# Antibody Fv variants against a DUF6894 domain-containing protein

The target was a DUF6894 domain-containing protein from Hyphomicrobiales.

Target sequence: MPKYRFTTDDGKKVDRGDNPLDFADDKAATDAAQEALADMVHEVLPNGNSVDLTADVEDIAGKKIYHASLKFRGETADEGRARAAQLDAEADAAVDAVAKALDPDRNKTPN

Starting Fv, numbered sequentially along each chain: VH: QVQLVQSGAEVKKPGASVKVSCKAFGYTFLYWQIHWVRQAPGQGLEWVGWINANLGTTNYAQKFQGRVTMTRDTSISTAYMELSRLRSDDTAVYYCARSGLWRKNIYIWGQGTMVTVSS VL: DIQMTQSPSSVSASVGDRVTIACRASESVGDKLNWYQQRPGKAPQLLIYWADSLLSGVPSRFSGSGSGTDFTLTINSLQPEDFATYYCQQDYSDSVTFGGGTKLEIK

Computed backbone of the complex, before any changes:
């Protein structure tokens, strides 16, 4: 039966599986990695607005078979409005900077 | 919903055997280990052993070596723990619990099965 | 087997207190030390995995620290629902072991 090694990262701890595990084929091993990611979501959420989870599968020769990731991002409606307002302000500042750079009087500020 | 459901309470005489079942719901049984942990009345937690549902391999606490047998039936997603040559100090609640095959956090527990050994 | 020794075996405290529970392993377990809470009549529940990582949904008043052989669980600002027994458990070895437990009683 083919053997596989698994590594997971929940954003706080990297868990390197030292002992290889038997699975019938690559699909069974990659399905197990997906189940591990789902379980890790249960361990880490709810707990903030940003989570990055990964699982990696190798065969016993060290060949990388599979990489999976889950990324969670959340925000409140107020946070979304503040981000939109910040982007608008940055766009307005960029327009103003261009207007000042094209101003024919830009060289008239003597010391 | 992920859960483990155990068989009902048992009353046994000294010298008998007991077999407790643990049926898994809401996840792929083959990808996880099942631990058995017992707790005598008023006492702490005592690990009995684990079974790898994928391989069927087992690891037993030294105290139980020779008296405990853990098996599983993958067709019905069920793990079993059999304890033989029972004595009064085996009276306890027996829990099954799930951990990952390489991540060994145990956070899914069965409801427990009370086993009472009395003459 | 790795022996896990908890102290104190019981502690009595008031709501709002800070409580610290110790766990010592007979040999190094790295950071592979977990903490469980068990309420009367219920199965244990994982609080902290690998010394200091809080499980999702666990209040921030719980914290863990330590590595090697000496570990602590701290509850800041004790609440009435924290009345329970707490266990440490090592998962460094293939043969799992638990500490003897610490019963937290509310005055």
């Amino acid at each position: 039966m083919p053997k596989y090694r698994f590594t997971t990262d929940d954003g706080k701890k990297v868990d390197r599986g030292d002992n290889p595990l038997d699975f019938a084929d690559d699909k069974a091993a990659t399905d197990a990695a997906q189940e591990a990611l789902a379980d890790m979501v249960h361990e880490v959420l709810p707990n903030g607005n940003s989570v990055d989870l990964t699982a990696d599968v190798e065969d016993i020769a060290g060949k990388k078979i599979y990489h999976a990731s889950l990324k969670f991002r959340g925000e409140t409606a107020d946070e979304g409005r503040a981000r939109a307002a910040q982007l608008d302000a940055e766009a307005d500042a960029a327009v103003d900077a261009v207007a000042k750079a094209l101003d024919p009087d830009r060289n008239k500020t003597p010391n | 919903q992920v859960q483990l459901v155990q068989s009902g309470a048992e009353v046994k005489k000294p010298g008998a055997s007991v077999k407790v079942s643990c049926k898994a719901f809401g996840y792929t049984f083959l990808y996880w280990q099942i631990h058995w942990v017992r707790q005598a009345p008023g006492q702490g937690l005592e690990w009995v052993g684990w079974i790898n549902a994928n391989l069927g391999t087992t690891n037993y606490a030294q105290k139980f070596q020779g008296r405990v047998t853990m098996t599983r039936d993958t067709s019905i997603s069920t793990a079993y723990m059999e304890l033989s040559r029972l004595r009064s100090d085996d009276t306890a609640v027996y829990y099954c619990a799930r951990s990952g095959l390489w991540r060994k956090n145990i956070y899914i527990w069965g409801q427990g099965t009370m086993v009472t050994v009395s003459s | 087997d790795i022996q896990m020794t908890q102290s104190p075996s019981s502690v009595s405290a008031s709501v709002g207190d800070r409580v610290t529970i110790a766990c010592r392993a007979s040999e190094s377990v790295g950071d592979k030390l977990n903490w469980y809470q068990q309420r009367p009549g219920k199965a244990p529940q994982l609080l902290i995995y690998w010394a200091d990582s809080l499980l999702s949904g666990v209040p921030s008043r719980f914290s863990g620290s330590g590595s090697g052989t000496d570990f602590t669980l701290t509850i800041n600002s004790l609440q009435p629902e924290d009345f329970a027994t707490y266990y440490c458990q090592q998962d460094y070895s293939d043969s799992v072991t638990f500490g003897g437990g610490t019963k937290l009683e509310i005055k």

All structures and effects on binding were predicted computationally, and none was measured.

Trial 1. Heavy T28P/N54R/R103P ranked far lower than the starting design, the initial baseline. In CDR-H3, heavy R103 had formed salt bridges with target D10 and E43, while heavy T28 in CDR-H1 had hydrogen-bonded to target E35. Proline can do neither and restricts the backbone. The variant could not be placed reliably, so its contacts remained unknown.

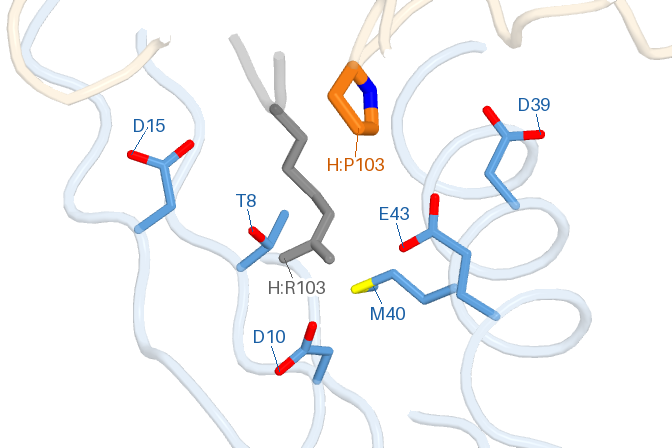
Heavy R103P, with the old side chain in gray, the new one in orange, and target residues including D10, M40 and E43 in blue. Only one of the repeated predictions is pictured each time, with dashes for its possible hydrogen bonds; a bond that most other predictions lack is treated as absent in the text.

Trial 2. With heavy R103T/Y107F and light Y49F, predicted affinity decreased sharply. The changes removed the arginine's charge and the hydroxyls that had linked heavy Y107 to target D39 and light framework Y49 to target D10. Poorer pairing with these acidic residues was a plausible cause, although no dependable binding geometry emerged.

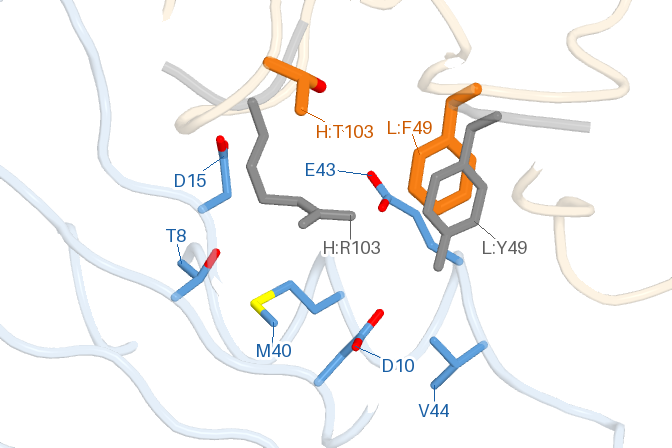
Heavy R103T and light Y49F near target D10, M40 and E43.

Trial 3. Heavy W102I/Y107R ranked far higher and became the baseline. In CDR-H3, the tryptophan had spread across target F6, T8, D15, G17, L21 and A36, whereas isoleucine sat compactly against strand residue F6 and helix residue A32. Heavy R107 replaced a hydrogen bond to target D39 with a salt bridge. Better hydrophobic fit, better charge pairing or both may have contributed.

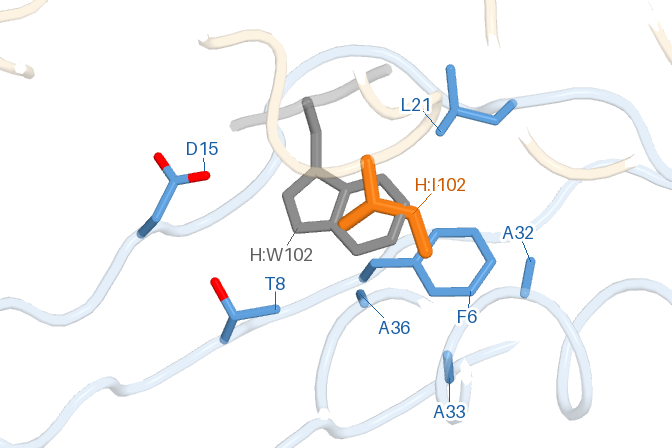
Heavy W102I among target F6, L21, A32 and A36.

Trial 4. Heavy I102N with light W50K was predicted to bind more weakly. Asparagine exchanged nonpolar contact with target F6 and A32 for hydrogen bonds to the backbone of target F6 and D15. In CDR-L2, lysine lost a backbone hydrogen bond to target K13 but formed salt bridges with D10 and D15. These polar contacts may not have repaid the cost of shedding water.

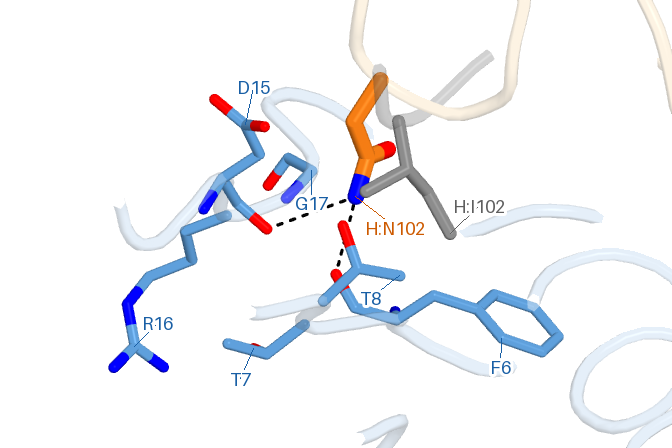
Heavy I102N near target F6, D15 and G17, with the old binder overlaid on the new pose.

Trial 5. The predicted effect of heavy Y31H/R107H with light S53D was negative. In CDR-H1, heavy H31 hydrogen-bonded to target E35 but lost the tyrosine's contacts with target D31 and A32. Heavy H107 gave up the salt bridge to target D39. Light D53 paired with target K13 but lay close to target D10, where repulsion may have offset that gain.

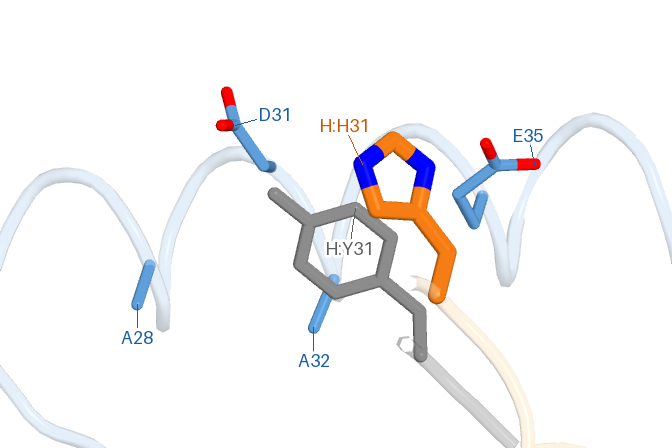
Heavy Y31H beside target D31, A32 and E35.

Trial 6. Heavy Y31T/R107N with light L55Q ranked lower. Heavy T31 reached only target E35, and light Q55 largely lost the leucine's contact with target E43. Target D39 lost its salt bridges to both heavy R107 and the unchanged heavy R98. Together, these losses suggested a looser hold on the target's helical surface.

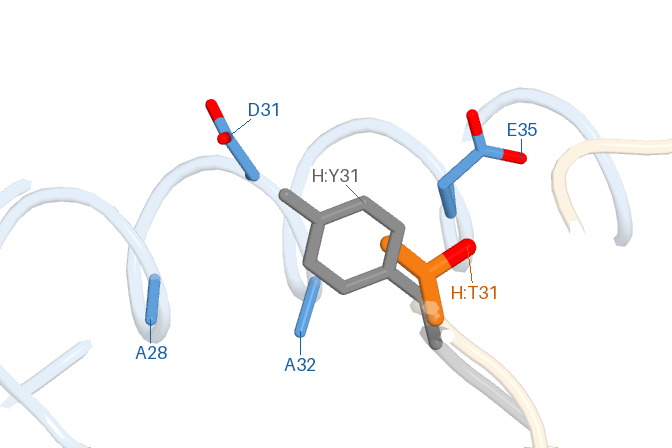
Heavy Y31T beside target D31, A32 and E35.

Trial 7. Predicted affinity decreased with heavy L101N/I102Y/R103K. Heavy residue 101 left target F23 for a backbone hydrogen bond to E43, and the tyrosine lay against target D15 instead of F6 and A32. Lysine reproduced none of the arginine's contacts with target T8, D10, M40 and E43. CDR-H3 thus appeared to lose both hydrophobic and charged anchoring.

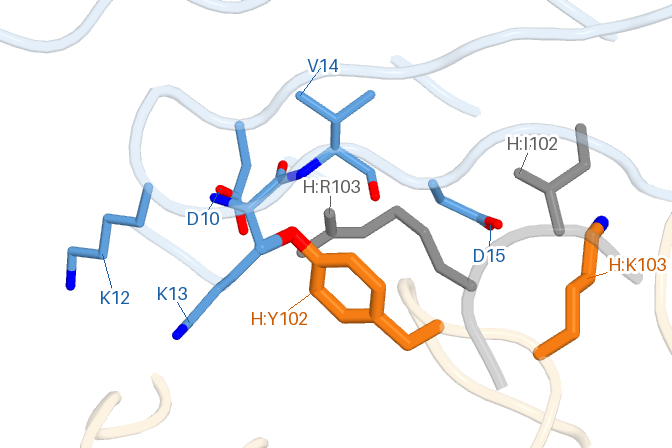
Heavy I102Y/R103K near target D10, K13 and D15, with the old binder overlaid on the new pose.

Trial 8. Heavy Y31F/R103K with light S56L was predicted to bind much more weakly. Lysine kept the salt bridges to target D10 and E43 but lost the hydrogen bond to T8, and phenylalanine could not hydrogen-bond to target D31. Light S56 had bonded to the target backbone at E43, L45 and P46, whereas leucine merely rested against L45 and P46. Preserving charge apparently could not compensate for the combined losses.

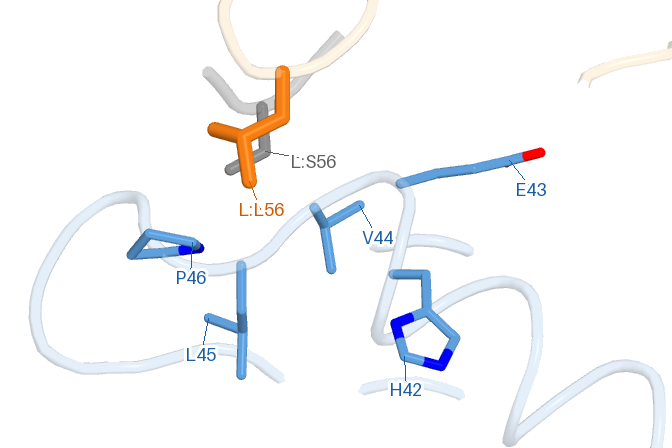
Light S56L beside target E43, V44, L45 and P46.

Trial 9. Heavy R107M with light S53R had a negative predicted effect. Methionine touched target E43 but could not form the salt bridge to D39. Light R53 gained a salt bridge to target D10, while light W50 and D52 lost their polar links to target K13. The new pairing may therefore have come at its neighbors' expense.

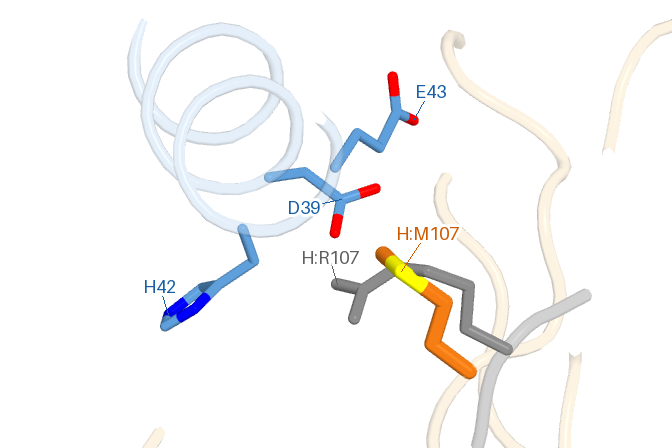
Heavy R107M near target D39, H42 and E43.

Trial 10. Predicted affinity increased with heavy I102P and light W50M/S53P, which were carried forward. Heavy P102 lay against target F6, T8, D15 and G17. Light M50 contacted target K13 and D15 without the former backbone hydrogen bond, and light P53 met target K12 and K13, which serine had only grazed. The binder also shifted, letting heavy N52 and N54 bond to the target backbone at D22 and A24, so no single change could be credited.

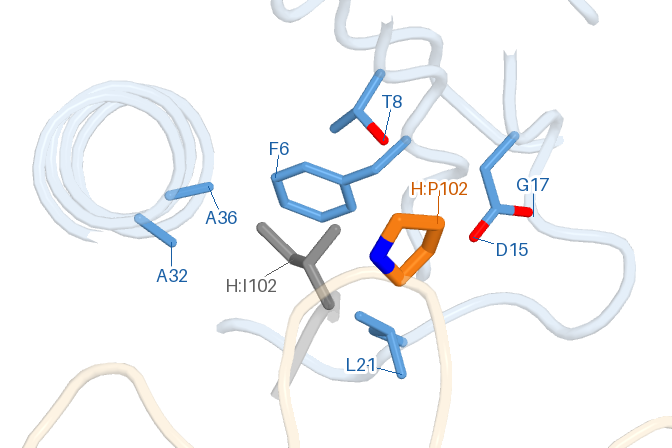
Heavy I102P among target F6, T8, D15 and G17.

Trial 11. Heavy T28Y with light Y49H/S93H ranked far lower than the new baseline. Heavy Y28 touched target E35 without the threonine's hydrogen bond, and light H49, shorter than tyrosine, lost the bond to target D10. Light residue 93 in CDR-L3 remained peripheral, making the lost hydrogen bonds the likelier explanation.

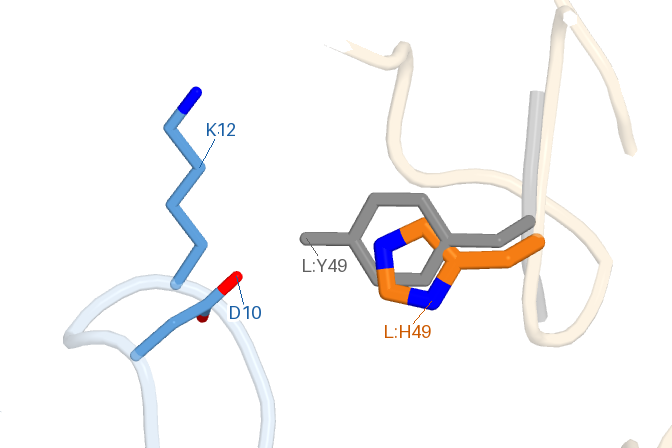
Light Y49H near target D10 and K12.

Trial 12. Heavy W32Y with light D31E was predicted to bind more weakly. In CDR-H1, tryptophan had covered target E35, A36 and D39, while tyrosine engaged only E35, adding a bond to its backbone. Light E31 in CDR-L1 preserved the salt bridge to target K13. The contacts did not clearly explain the result.

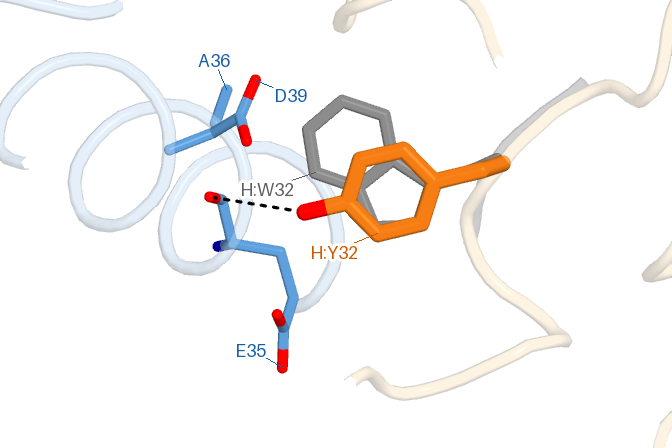
Heavy W32Y beside target E35, A36 and D39.

Trial 13. Heavy W32I/P102I with light M50W was predicted to bind more tightly and became the baseline. As the binder shifted, heavy I102 settled against target F6, A32 and A36, light W50 recovered its backbone hydrogen bond to target K13, and heavy R103 again bonded to target T8. Heavy I32 made no consistent target contact, suggesting that the tryptophan's coverage of the helix was dispensable in this combination.

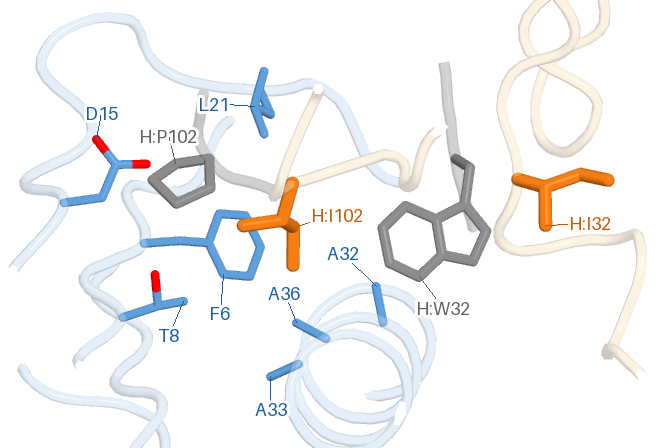
Heavy W32I/P102I with target F6, T8, A32 and A36.

Trial 14. Heavy Y31T/N105H left predicted affinity essentially unchanged, and the baseline was kept. Threonine lost the hydrogen bond to target D31 but still touched target D31, A32 and E35. Histidine preserved the CDR-H3 hydrogen bond to target E43, and heavy R107 gained a salt bridge to that residue. The tyrosine's bond was presumably either minor or compensated.

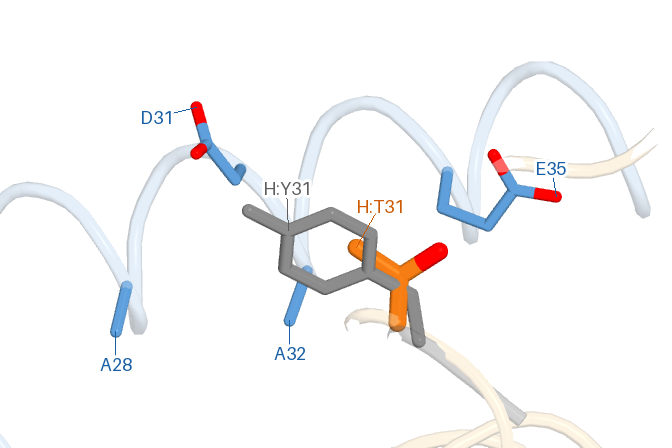
Heavy Y31T beside target A28, D31, A32 and E35.

Trial 15. Heavy R107H with light K32H/L55R ranked lower. Heavy residue 107 switched contact from target H42 to E43. In CDR-L1, light H32 made a hydrogen bond to target D15 where lysine had formed a salt bridge, and light R55 scarcely reached target E43, which leucine had contacted. Weaker charge pairing and lost packing may both have mattered.

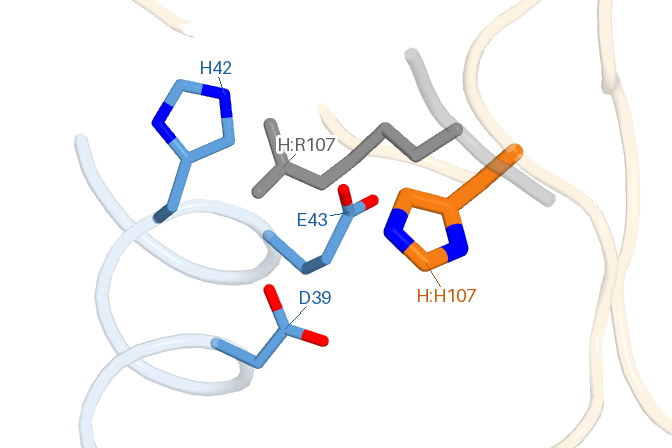
Heavy R107H near target D39, H42 and E43.

The best design overall came from trial 13. It carried heavy W32I/W102I/Y107R and light S53P, ranked far higher than the start, and had a confidently predicted interface.

Final sequence: VH: QVQLVQSGAEVKKPGASVKVSCKAFGYTFLYIQIHWVRQAPGQGLEWVGWINANLGTTNYAQKFQGRVTMTRDTSISTAYMELSRLRSDDTAVYYCARSGLIRKNIRIWGQGTMVTVSS VL: DIQMTQSPSSVSASVGDRVTIACRASESVGDKLNWYQQRPGKAPQLLIYWADPLLSGVPSRFSGSGSGTDFTLTINSLQPEDFATYYCQQDYSDSVTFGGGTKLEIK

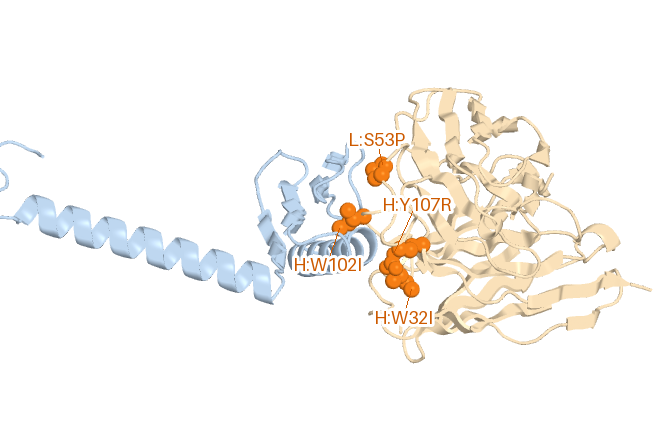
The final complex, with the target in pale blue, the binder in pale orange, and side chains that differ from the start as orange spheres.

The predictions favored a positively charged CDR-H3 with a compact hydrophobic patch. Heavy R103 paired with target D10 and E43, heavy R98 paired with target D39, and heavy L101 and I102 met target F23, F6, A32 and A36. Arginine was also preferred at heavy 107, although its partner varied. Heavy Y31 covered the target helix, with threonine tolerated in one combination.

On the light chain, the predictions favored acidic D31 and D52 facing target K13, basic K32 facing target D15, and hydroxyl-bearing Y49 and S56 for hydrogen bonds, with W50, P53 and L55 supplying packing. They disfavored variants that replaced heavy R103 or R107, put asparagine or tyrosine at heavy 102, charged light 53, or removed the hydroxyls at light 49 or 56. Because every trial combined changes, these preferences for individual positions remained inferences.